# Redesigning an antibody Fv against the Obg OCT domain

The target is the OCT domain of the GTPase Obg from Thermoanaerobacter sp.: TPPEEEETLNIEVKDNTYYLSGTKIDKLLKRVNLQDEHSLRYFEMLLRKSGVIDALKEKGFKSGDTINVRDFEFEYYE

The starting Fv, numbered sequentially along each chain: VH: EVQLVQSGAEVKKPGSSVKVSCKASGYTFIYYKIHWVRQAPGQGLEWIGEINPRGGKTKYNQKFKDRATLTVDKSTSTAYMELSSLRSEDTAVYYCARNLSWSIRGYLGVWGQGTLVTVSS VL: DIQMTQSPSSVSASVGDRVTITCKASQSISNYLAWYQQKPGKSPKLLIYKANNLQSGVPSRFSDSGSGTDFTLTISSLQPEDFATYFCQQAGSYSLTFGGGTKVEIK

Structure prediction before any mutation:
Amino acid sequence: TPPEEEETLNIEVKDNTYYLSGTKIDKLLKRVNLQDEHSLRYFEMLLRKSGVIDALKEKGFKSGDTINVRDFEFEYYE
Amino acid sequence: EVQLVQSGAEVKKPGSSVKVSCKASGYTFIYYKIHWVRQAPGQGLEWIGEINPRGGKTKYNQKFKDRATLTVDKSTSTAYMELSSLRSEDTAVYYCARNLSWSIRGYLGVWGQGTLVTVSS
Amino acid sequence: DIQMTQSPSSVSASVGDRVTITCKASQSISNYLAWYQQKPGKSPKLLIYKANNLQSGVPSRFSDSGSGTDFTLTISSLQPEDFATYFCQQAGSYSLTFGGGTKVEIK
């Protein structure tokens, strides 16, 4: 079997918004339809379980700060 | 059924303030931005601003930044728009409207019935 | 702010006519455009979003073409219920702006 593909997670901070991109985000997006109004809670769970929220915290992210993914933006609270 | 129900018509004197309410129902209030748009009689549509109810963060049309205040009450699922220092040219129907989705793109999928605010000199 | 120039301001047409309405943005908005219909005394109603996405319940005779700065709303065969005022709206920035409106009235 081929070696596991390297996942990338890019976090860019502008103002008080944390912009997520990279192959890790791309993989999570395949599991959710961001156009569906019911998907936000599920997507937040995926971000938490995958370690993305932890990575954000290492960059200074706090409860209530804004997460941006593609065309989507929301405040995340713990 | 998703609904936005606004408070009733107001008649105001120049220099006063008005606060219009917008009660949301039929969806999870904190997941969708609320926009405010006005329409003067016989005229087009003018965006005032938006509020994200989850944390109360706002963005304003620069024209209104110093006079408009957008707030929410999450416990009652109600958005408010307050406009101060009223002038006769502020006479308009004021609408609240919800984003179609939780996207950052403001496509206004659900509209309140409108609130006529009349400012007479 | 991104300026939206909508034309014509009004059009007189008959049932069955093809009606086109144009909207020009002062700078590129990619495909971040919406169209609204408003009947007298009513709130606007979303017809099309993201340039070519028809809102649920909107008849297929409504369509959009264009991208960047130039957009066209087409009503392929005008029906009696289509006499209304139409507005375009850009969502290329957070500061939304609307075209000036096009009133479609009975000839």
């Amino acid at each position: 079997t081929p070696p596991e593909e390297e996942e990338t997670l890019n976090i860019e901070v502008k103002d008080n918004t944390y912009y997520l991109s990279g192959t890790k985000i791309d993989k999570l997006l395949k599991r959710v339809n961001l156009q569906d109004e019911h998907s936000l809670r599920y997507f937040e769970m995926l971000l938490r379980k995958s370690g993305v929220i932890d990575a954000l915290k290492e960059k200074g992210f706090k409860s209530g700060d804004t997460i941006n993914v593609r065309d989507f933006e929301f405040e995340y609270y713990e | 059924e998703v609904q936005l129900v606004q408070s009733g018509a107001e008649v105001k004197k120049p220099g006063s303030s008005v606060k219009v309410s917008c009660k949301a129902s039929g969806y999870t209030f904190i997941y969708y931005k609320i926009h405010w748009v006005r329409q003067a009689p016989g005229q087009g549509l003018e965006w005032i601003g938006e509020i994200n109810p989850r944390g109360g963060k706002t963005k304003y049309n620069q024209k209104f930044k110093d006079r408009a205040t957008l707030t929410v009450d999450k416990s009652t699922s109600t958005a408010y728009m307050e406009l101060s220092s009223l002038r006769s040219e502020d006479t308009a129907v004021y609408y609240c409207a919800r984003n179609l989705s939780w996207s950052i793109r403001g496509y206004l999928g659900v509209w309140g019935q409108g609130t006529l605010v009349t400012v007479s000199s | 702010d991104i300026q939206m120039t909508q034309s014509p301001s009004s059009v007189s047409a008959s049932v069955g006519d093809r009606v086109t309405i144009t909207c020009k943005a002062s700078q590129s908005i990619s495909n971040y455009l919406a169209w609204y219909q408003q009947k007298p005394g009513k709130s606007p109603k979303l017809l099309i979003y993201k340039a070519n996405n028809l809102q649920s319940g909107v008849p297929s005779r409504f369509s959009d073409s264009g991208s960047g700065t130039d957009f066209t709303l087409t009503i392929s065969s005008l029906q009696p219920e289509d006499f209304a005022t139409y507005f375009c709206q850009q969502a290329g920035s957070y500061s939304l702006t609307f075209g000036g409106g096009t009133k479609v009235e009975i000839k």

All structures and binding changes here are computational predictions, not experimental observations.

## Design 1

Q: In VH, Gly55 grazes target Glu75 and Tyr77, while Thr28 and Asn99 make no steady contact. With aspartate in place of Thr28, serine in place of Gly55 and threonine in place of Asn99, would predicted binding suffer?

A: No, it is predicted to hold steady, and the starting design remains the incumbent. The new pose is too uncertain to interpret.

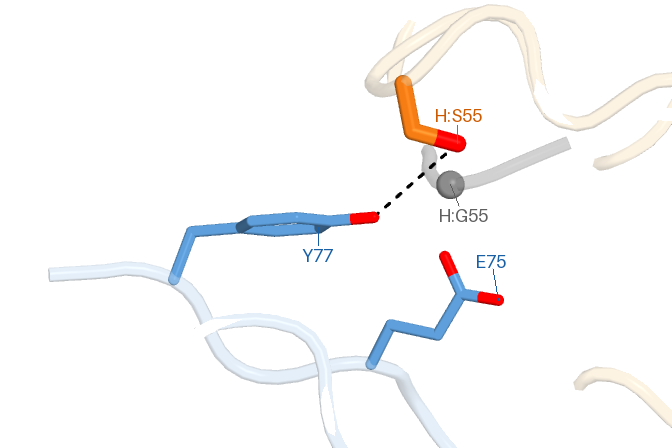
Serine (orange) in place of VH Gly55 (gray), with target Glu75 and Tyr77 (blue). Each close-up shows one of several predicted models, with close polar atoms joined by dashes; some don't hold up in repeat predictions, and the text doesn't count them.

## Design 2

Q: VH Tyr31 rests against target Leu40 and hydrogen-bonds to target Arg41. With phenylalanine in place of Tyr31, should we expect improvement?

A: No, expect no meaningful change, so the incumbent stays. The hydroxyl may be dispensable, though no reliable pose confirms this.

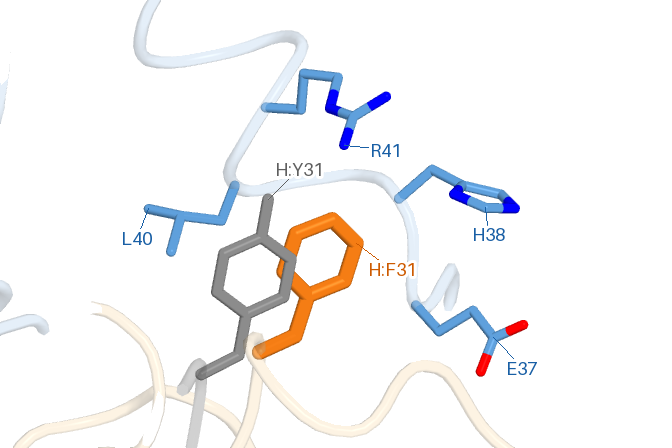
Phenylalanine in place of VH Tyr31, with target Leu40 and Arg41.

## Design 3

Q: VH Tyr107 has no lasting target contact. Does phenylalanine in place of Tyr107 cost any predicted binding?

A: No, predicted binding gains slightly, and this becomes the incumbent. Phenylalanine makes no steady contact either, leaving the gain unexplained.

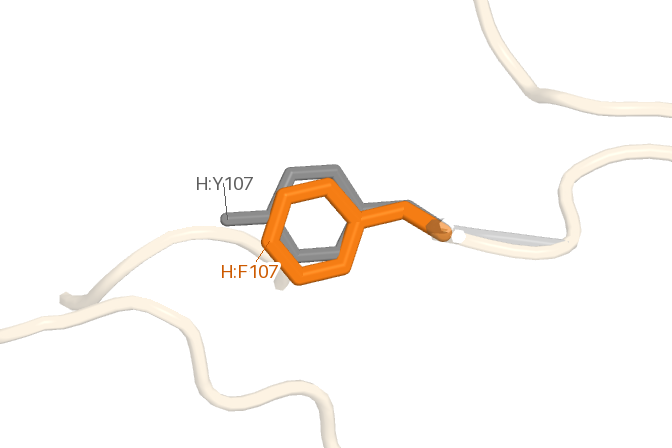
Phenylalanine in place of VH Tyr107, with the old binder overlaid on the new pose and no target residue nearby.

## Design 4

Q: VL Lys50 forms a salt bridge with target Asp71. If we put tyrosine in place of Lys50, would predicted binding suffer?

A: No, it is predicted to improve, and the substitution joins the incumbent. Tyrosine lies against target Asp71 and hydrogen-bonds to it. In CDR-H3, VH Trp102 and Ser103 gain hydrogen bonds to the target backbone, while VH Ile104 loses one. This rearrangement may contribute to the gain.

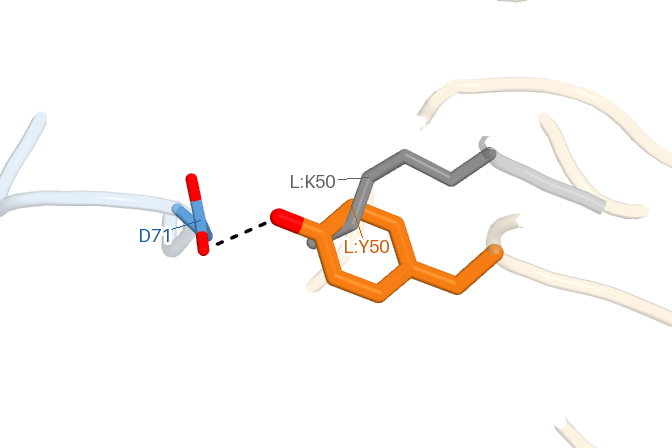
Tyrosine in place of VL Lys50, with target Asp71.

## Design 5

Q: VL Tyr94 hydrogen-bonds to target Thr17 and Glu73, and leans on the latter. If we introduce lysine in place of Tyr94, should we expect improvement?

A: No, expect a decline, so the incumbent stays. Lysine reaches the backbone of target Asp15 instead, and CDR-H3 loses hydrogen bonds to target Leu34 and Asp36. In this setting, the new contact apparently cannot repay those losses.

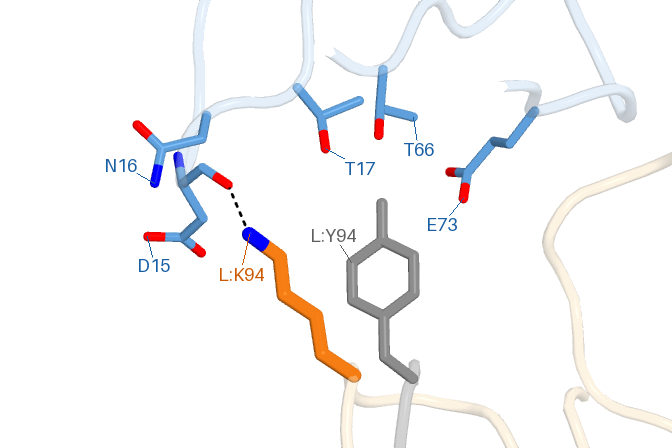
Lysine in place of VL Tyr94, with target Asp15, Thr17 and Glu73.

## Design 6

Q: VH Tyr32 sits against target Glu37 and hydrogen-bonds to it. Does histidine in place of Tyr32 cost any predicted binding?

A: Yes, predicted binding falls, and tyrosine stays. Histidine keeps the hydrogen bond but loses the packing, suggesting that the larger ring fits this target loop better.

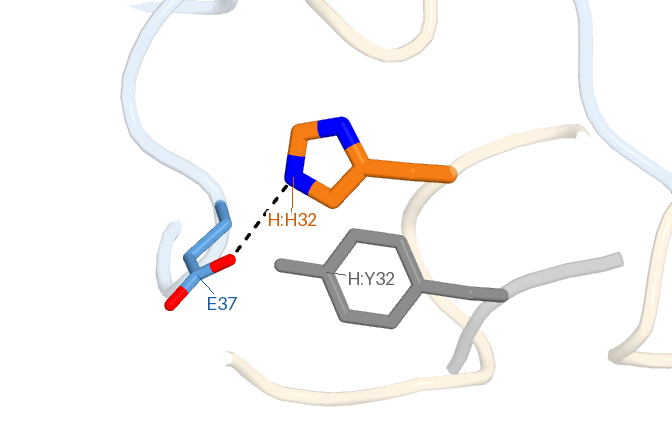
Histidine in place of VH Tyr32, with target Glu37.

## Design 7

Q: In VH, Lys33 salt-bridges to target Glu75, Gly55 brushes target Tyr77, and Ile104 rests on target Phe72. With tyrosine in place of Lys33, serine in place of Gly55 and lysine in place of Ile104, would predicted binding suffer?

A: Yes, it is predicted to suffer, and none is kept. VH Tyr33 loses the salt bridge, VH Ser55 hydrogen-bonds to target Tyr77, and VH Lys104 leaves target Phe72 for Thr66, Glu73 and Glu75. The new polar contacts may not repay the cost of shedding water, but no single substitution can be blamed.

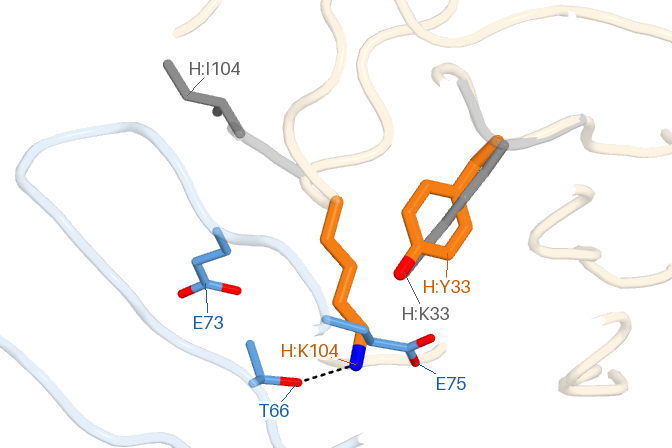
Lysine in place of VH Ile104 and tyrosine in place of VH Lys33, with target Thr66, Glu73 and Glu75 and the old binder overlaid on the new pose.

## Design 8

Q: In VL, Tyr32 grazes target Asp71, Tyr50 hydrogen-bonds to it, and Tyr94 bonds to target Thr17 and Glu73. With tryptophan in place of Tyr32, lysine in place of Tyr50 and lysine in place of Tyr94, should we expect improvement?

A: Yes, improvement is expected, and all three enter the incumbent. VL Trp32 and the restored Lys50 both press against target Asp71, the lysine forming a salt bridge. VL Lys94 now pairs with target Glu73, unlike in design 5. Matching these acidic residues plausibly helps, though the credit belongs to the combination.

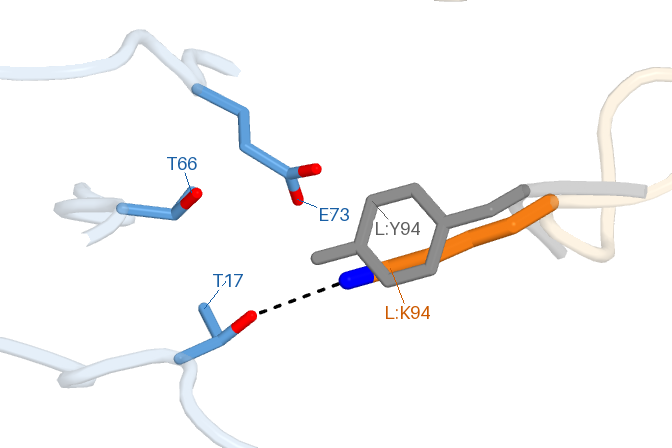
Lysine in place of VL Tyr94, with target Thr17, Thr66 and Glu73.

## Design 9

Q: VH Ile104 lies against target Phe72. Does serine in place of Ile104 cost any predicted binding?

A: Yes, predicted binding drops, and isoleucine stays. Serine only skims target Glu73, and is probably too small and polar to cover the ring of target Phe72.

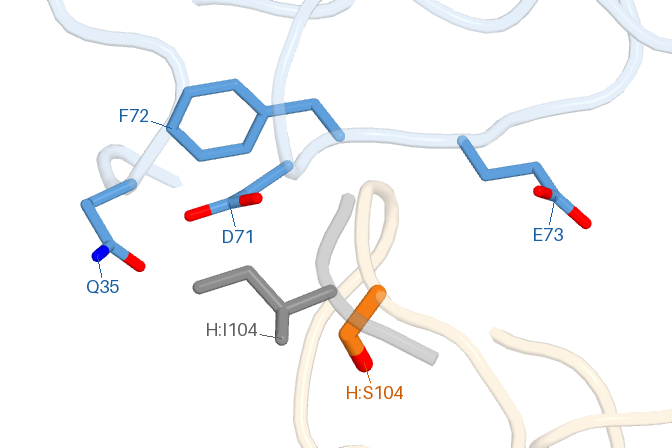
Serine in place of VH Ile104, with target Phe72 and Glu73.

## Design 10

Q: VH Lys33 now only brushes target Glu75. If we put tyrosine in place of Lys33, would predicted binding suffer?

A: Yes, it is predicted to suffer greatly, and lysine stays. Tyrosine touches that glutamate just as lightly, so local contacts do not explain the drop. VH Arg105 loses its salt bridge to target Glu73, hinting at an indirect effect.

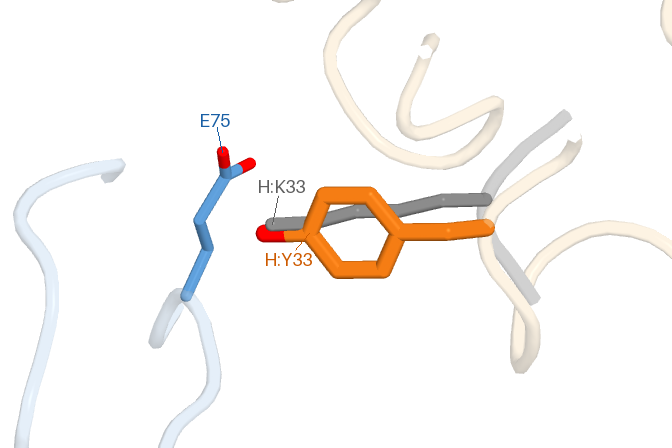
Tyrosine in place of VH Lys33, with target Glu75.

## Design 11

Q: In VH, Arg54 engages target Glu44 and Tyr77, Lys57 touches target Glu75, and Ser103 contacts target Leu34, Phe72 and Glu73. With isoleucine in place of Arg54, glutamine in place of Lys57 and valine in place of Ser103, should we expect improvement?

A: No, expect a steep decline, so the incumbent stays. No dependable pose emerges. Removing two positive charges and a hydroxyl may suit this acidic surface poorly, but the effects cannot be separated.

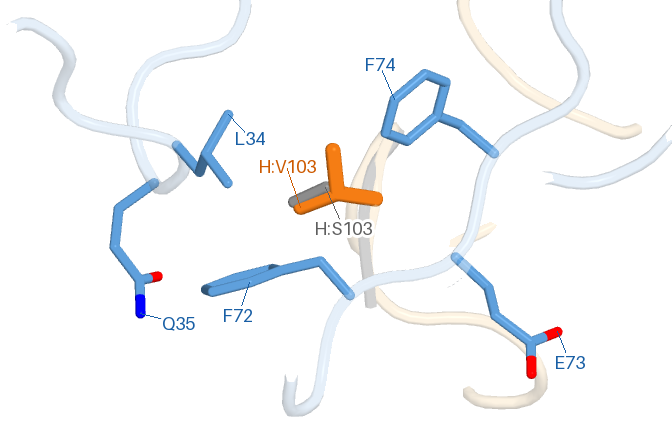
Valine in place of VH Ser103, with target Leu34, Phe72 and Glu73.

## Design 12

Q: VH Ser103 touches target Phe72 and hydrogen-bonds to the backbone of target Leu34 and Glu73. Does methionine in place of Ser103 cost any predicted binding?

A: Yes, much predicted binding is lost, and serine stays. Methionine nestles among target Leu34, Phe43, Phe72 and Phe74 but gives up the hydrogen bond to Leu34. Neighboring VH Trp102 loses its bond to target Asp36 and its contact with target Phe74, so the extra bulk may unseat it.

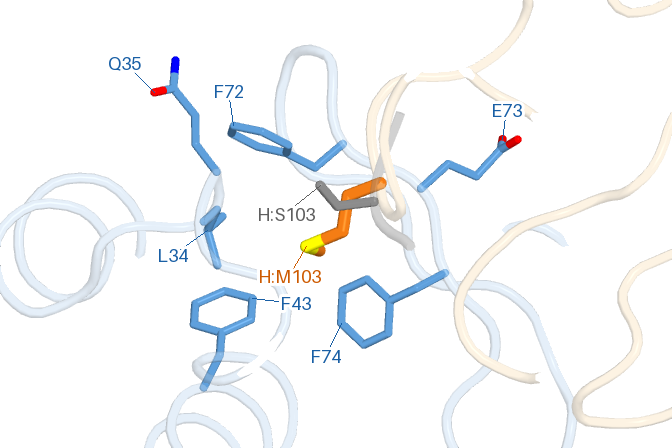
Methionine in place of VH Ser103, with target Leu34, Phe43, Phe72 and Phe74.

## Design 13

Q: VH Trp102 fits among target Leu34, Glu37, Ser39, Leu40 and Phe74, and hydrogen-bonds to the backbone of target Asp36. With valine in place of Trp102, would predicted binding suffer?

A: Yes, it is predicted to weaken, and tryptophan stays. Valine touches target Gln35, Glu37 and Leu40, but lacks the hydrogen bond and probably leaves the site underfilled.

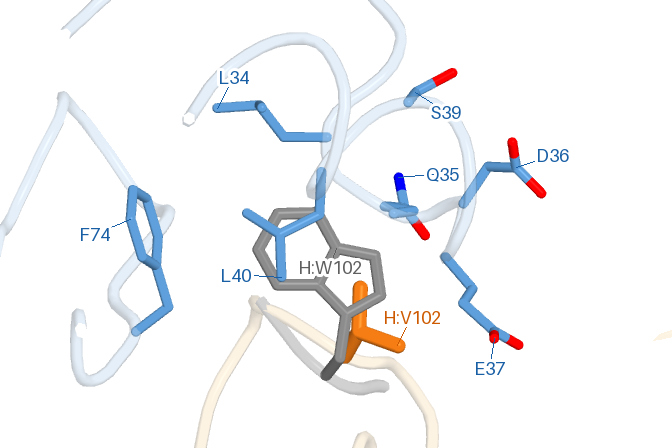
Valine in place of VH Trp102, with target Leu34, Glu37, Leu40 and Phe74.

## Design 14

Q: In VH, Tyr32 hydrogen-bonds to target Glu37, while Arg54 and Arg105 salt-bridge to target Glu44 and Glu73, respectively. With glutamate in place of Tyr32, leucine in place of Arg54 and asparagine in place of Arg105, should we expect improvement?

A: No, expect a large decline, so none is kept. Both bridges vanish, and VH Glu32 sits near the like-charged target Glu37. Poorer charge matching is a likely shared cause, despite new salt bridges elsewhere.

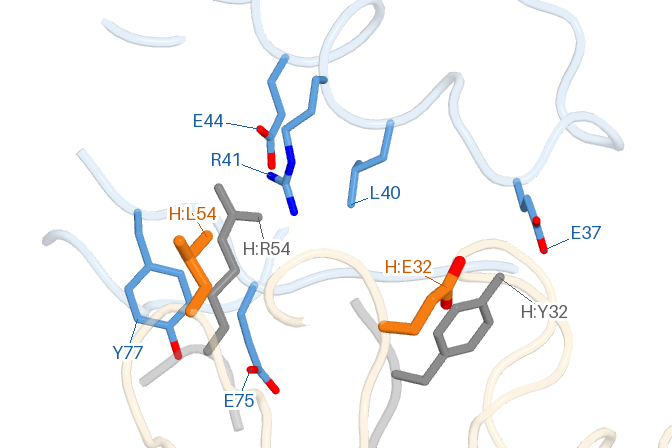
Leucine in place of VH Arg54 and glutamate in place of VH Tyr32, with target Glu37, Glu44 and Tyr77.

## Design 15

Q: VH Trp102 reaches from the target's Leu34 loop to its Phe74 strand. Does tyrosine in place of Trp102 cost any predicted binding?

A: Yes, predicted binding falls sharply, and tryptophan stays. Tyrosine hydrogen-bonds to the backbone of target Leu34 and Asp36 but, like valine, misses target Phe74. With either replacement, VH Tyr31 also leaves target Leu40. Tryptophan's shape seems to matter more than added hydrogen bonding.

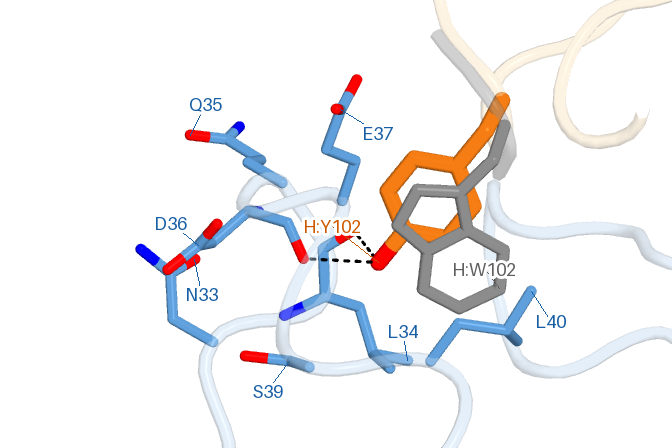
Tyrosine in place of VH Trp102, with target Leu34, Asp36 and Leu40.

## Design 16

Q: VH Arg54 pairs with target Glu44 and leans on target Tyr77. If we put asparagine in place of Arg54, would predicted binding suffer?

A: Yes, the predicted loss is large, and arginine stays. Asparagine keeps the tyrosine contact but, short and neutral, cannot form the salt bridge. That bridge probably matters, consistent with designs 11 and 14.

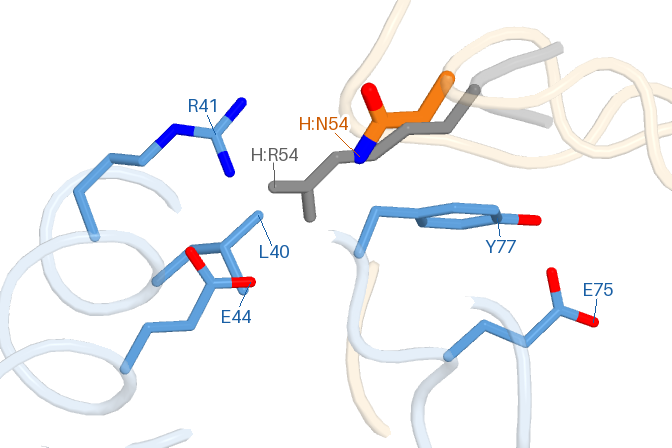
Asparagine in place of VH Arg54, with target Glu44 and Tyr77.

## Design 17

Q: VH Gly55 lightly touches target Tyr77. With serine in place of Gly55 alone, should we expect improvement?

A: No, expect a steep decline, so glycine stays. Serine hydrogen-bonds to target Glu75 and Tyr77, but VH Lys57 loses its packing against target Glu75, and VH Arg105 its bridge to target Glu73. These losses may outweigh the gains, although the neutral result of design 1 suggests that the cost depends on context.

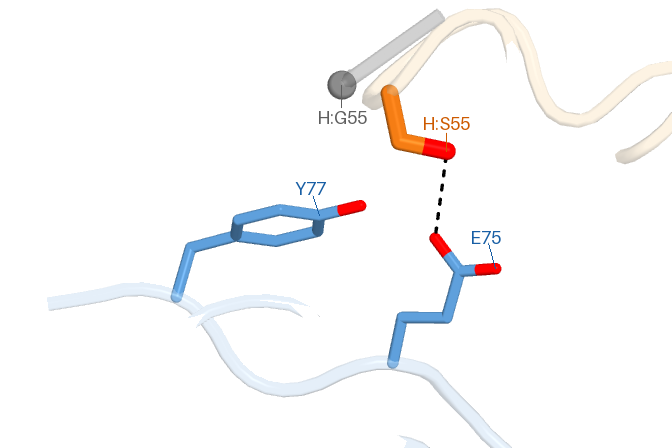
Serine in place of VH Gly55, with target Glu75 and Tyr77.

## What this target wants

Design 8 is the best overall, predicted to bind far better than the start: VH: EVQLVQSGAEVKKPGSSVKVSCKASGYTFIYYKIHWVRQAPGQGLEWIGEINPRGGKTKYNQKFKDRATLTVDKSTSTAYMELSSLRSEDTAVYYCARNLSWSIRGFLGVWGQGTLVTVSS VL: DIQMTQSPSSVSASVGDRVTITCKASQSISNWLAWYQQKPGKSPKLLIYKANNLQSGVPSRFSDSGSGTDFTLTISSLQPEDFATYFCQQAGSKSLTFGGGTKVEIK

It carries VH Phe107, VL Trp32 and VL Lys94, and its interface is modelled with moderate confidence.

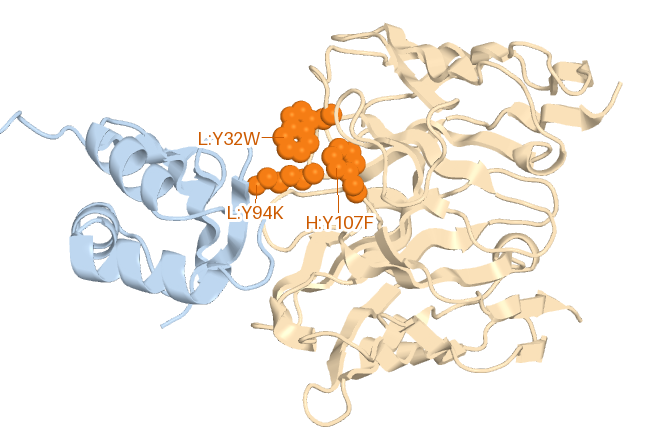
The final complex, with the target pale blue, the binder pale orange and side chains that differ from the start as orange spheres.

The predictions favor a closely fitted CDR-H3. VH Trp102 supplies a broad ring reaching target Leu34, Leu40 and Phe74, VH Ser103 a small hydrogen-bond donor for the target backbone, and VH Ile104 hydrophobic cover for target Phe72.

Around that core, they favor positive charges facing the target's acids, most clearly VH Arg54 at target Glu44. VL Lys50 at target Asp71, and VH Arg105 and VL Lys94 at target Glu73, fit the pattern, but their support comes only from combinations, which for the lysines include VL Trp32. Tyrosine is preferred at VH position 32, against target Glu37.

The predictions disfavor an acid beside that glutamate, smaller side chains at VH 102 or 104, and, in the final setting, bulkier ones at VH 33, 55 or 103. Extra contacts at one position can come at the expense of more valuable ones elsewhere.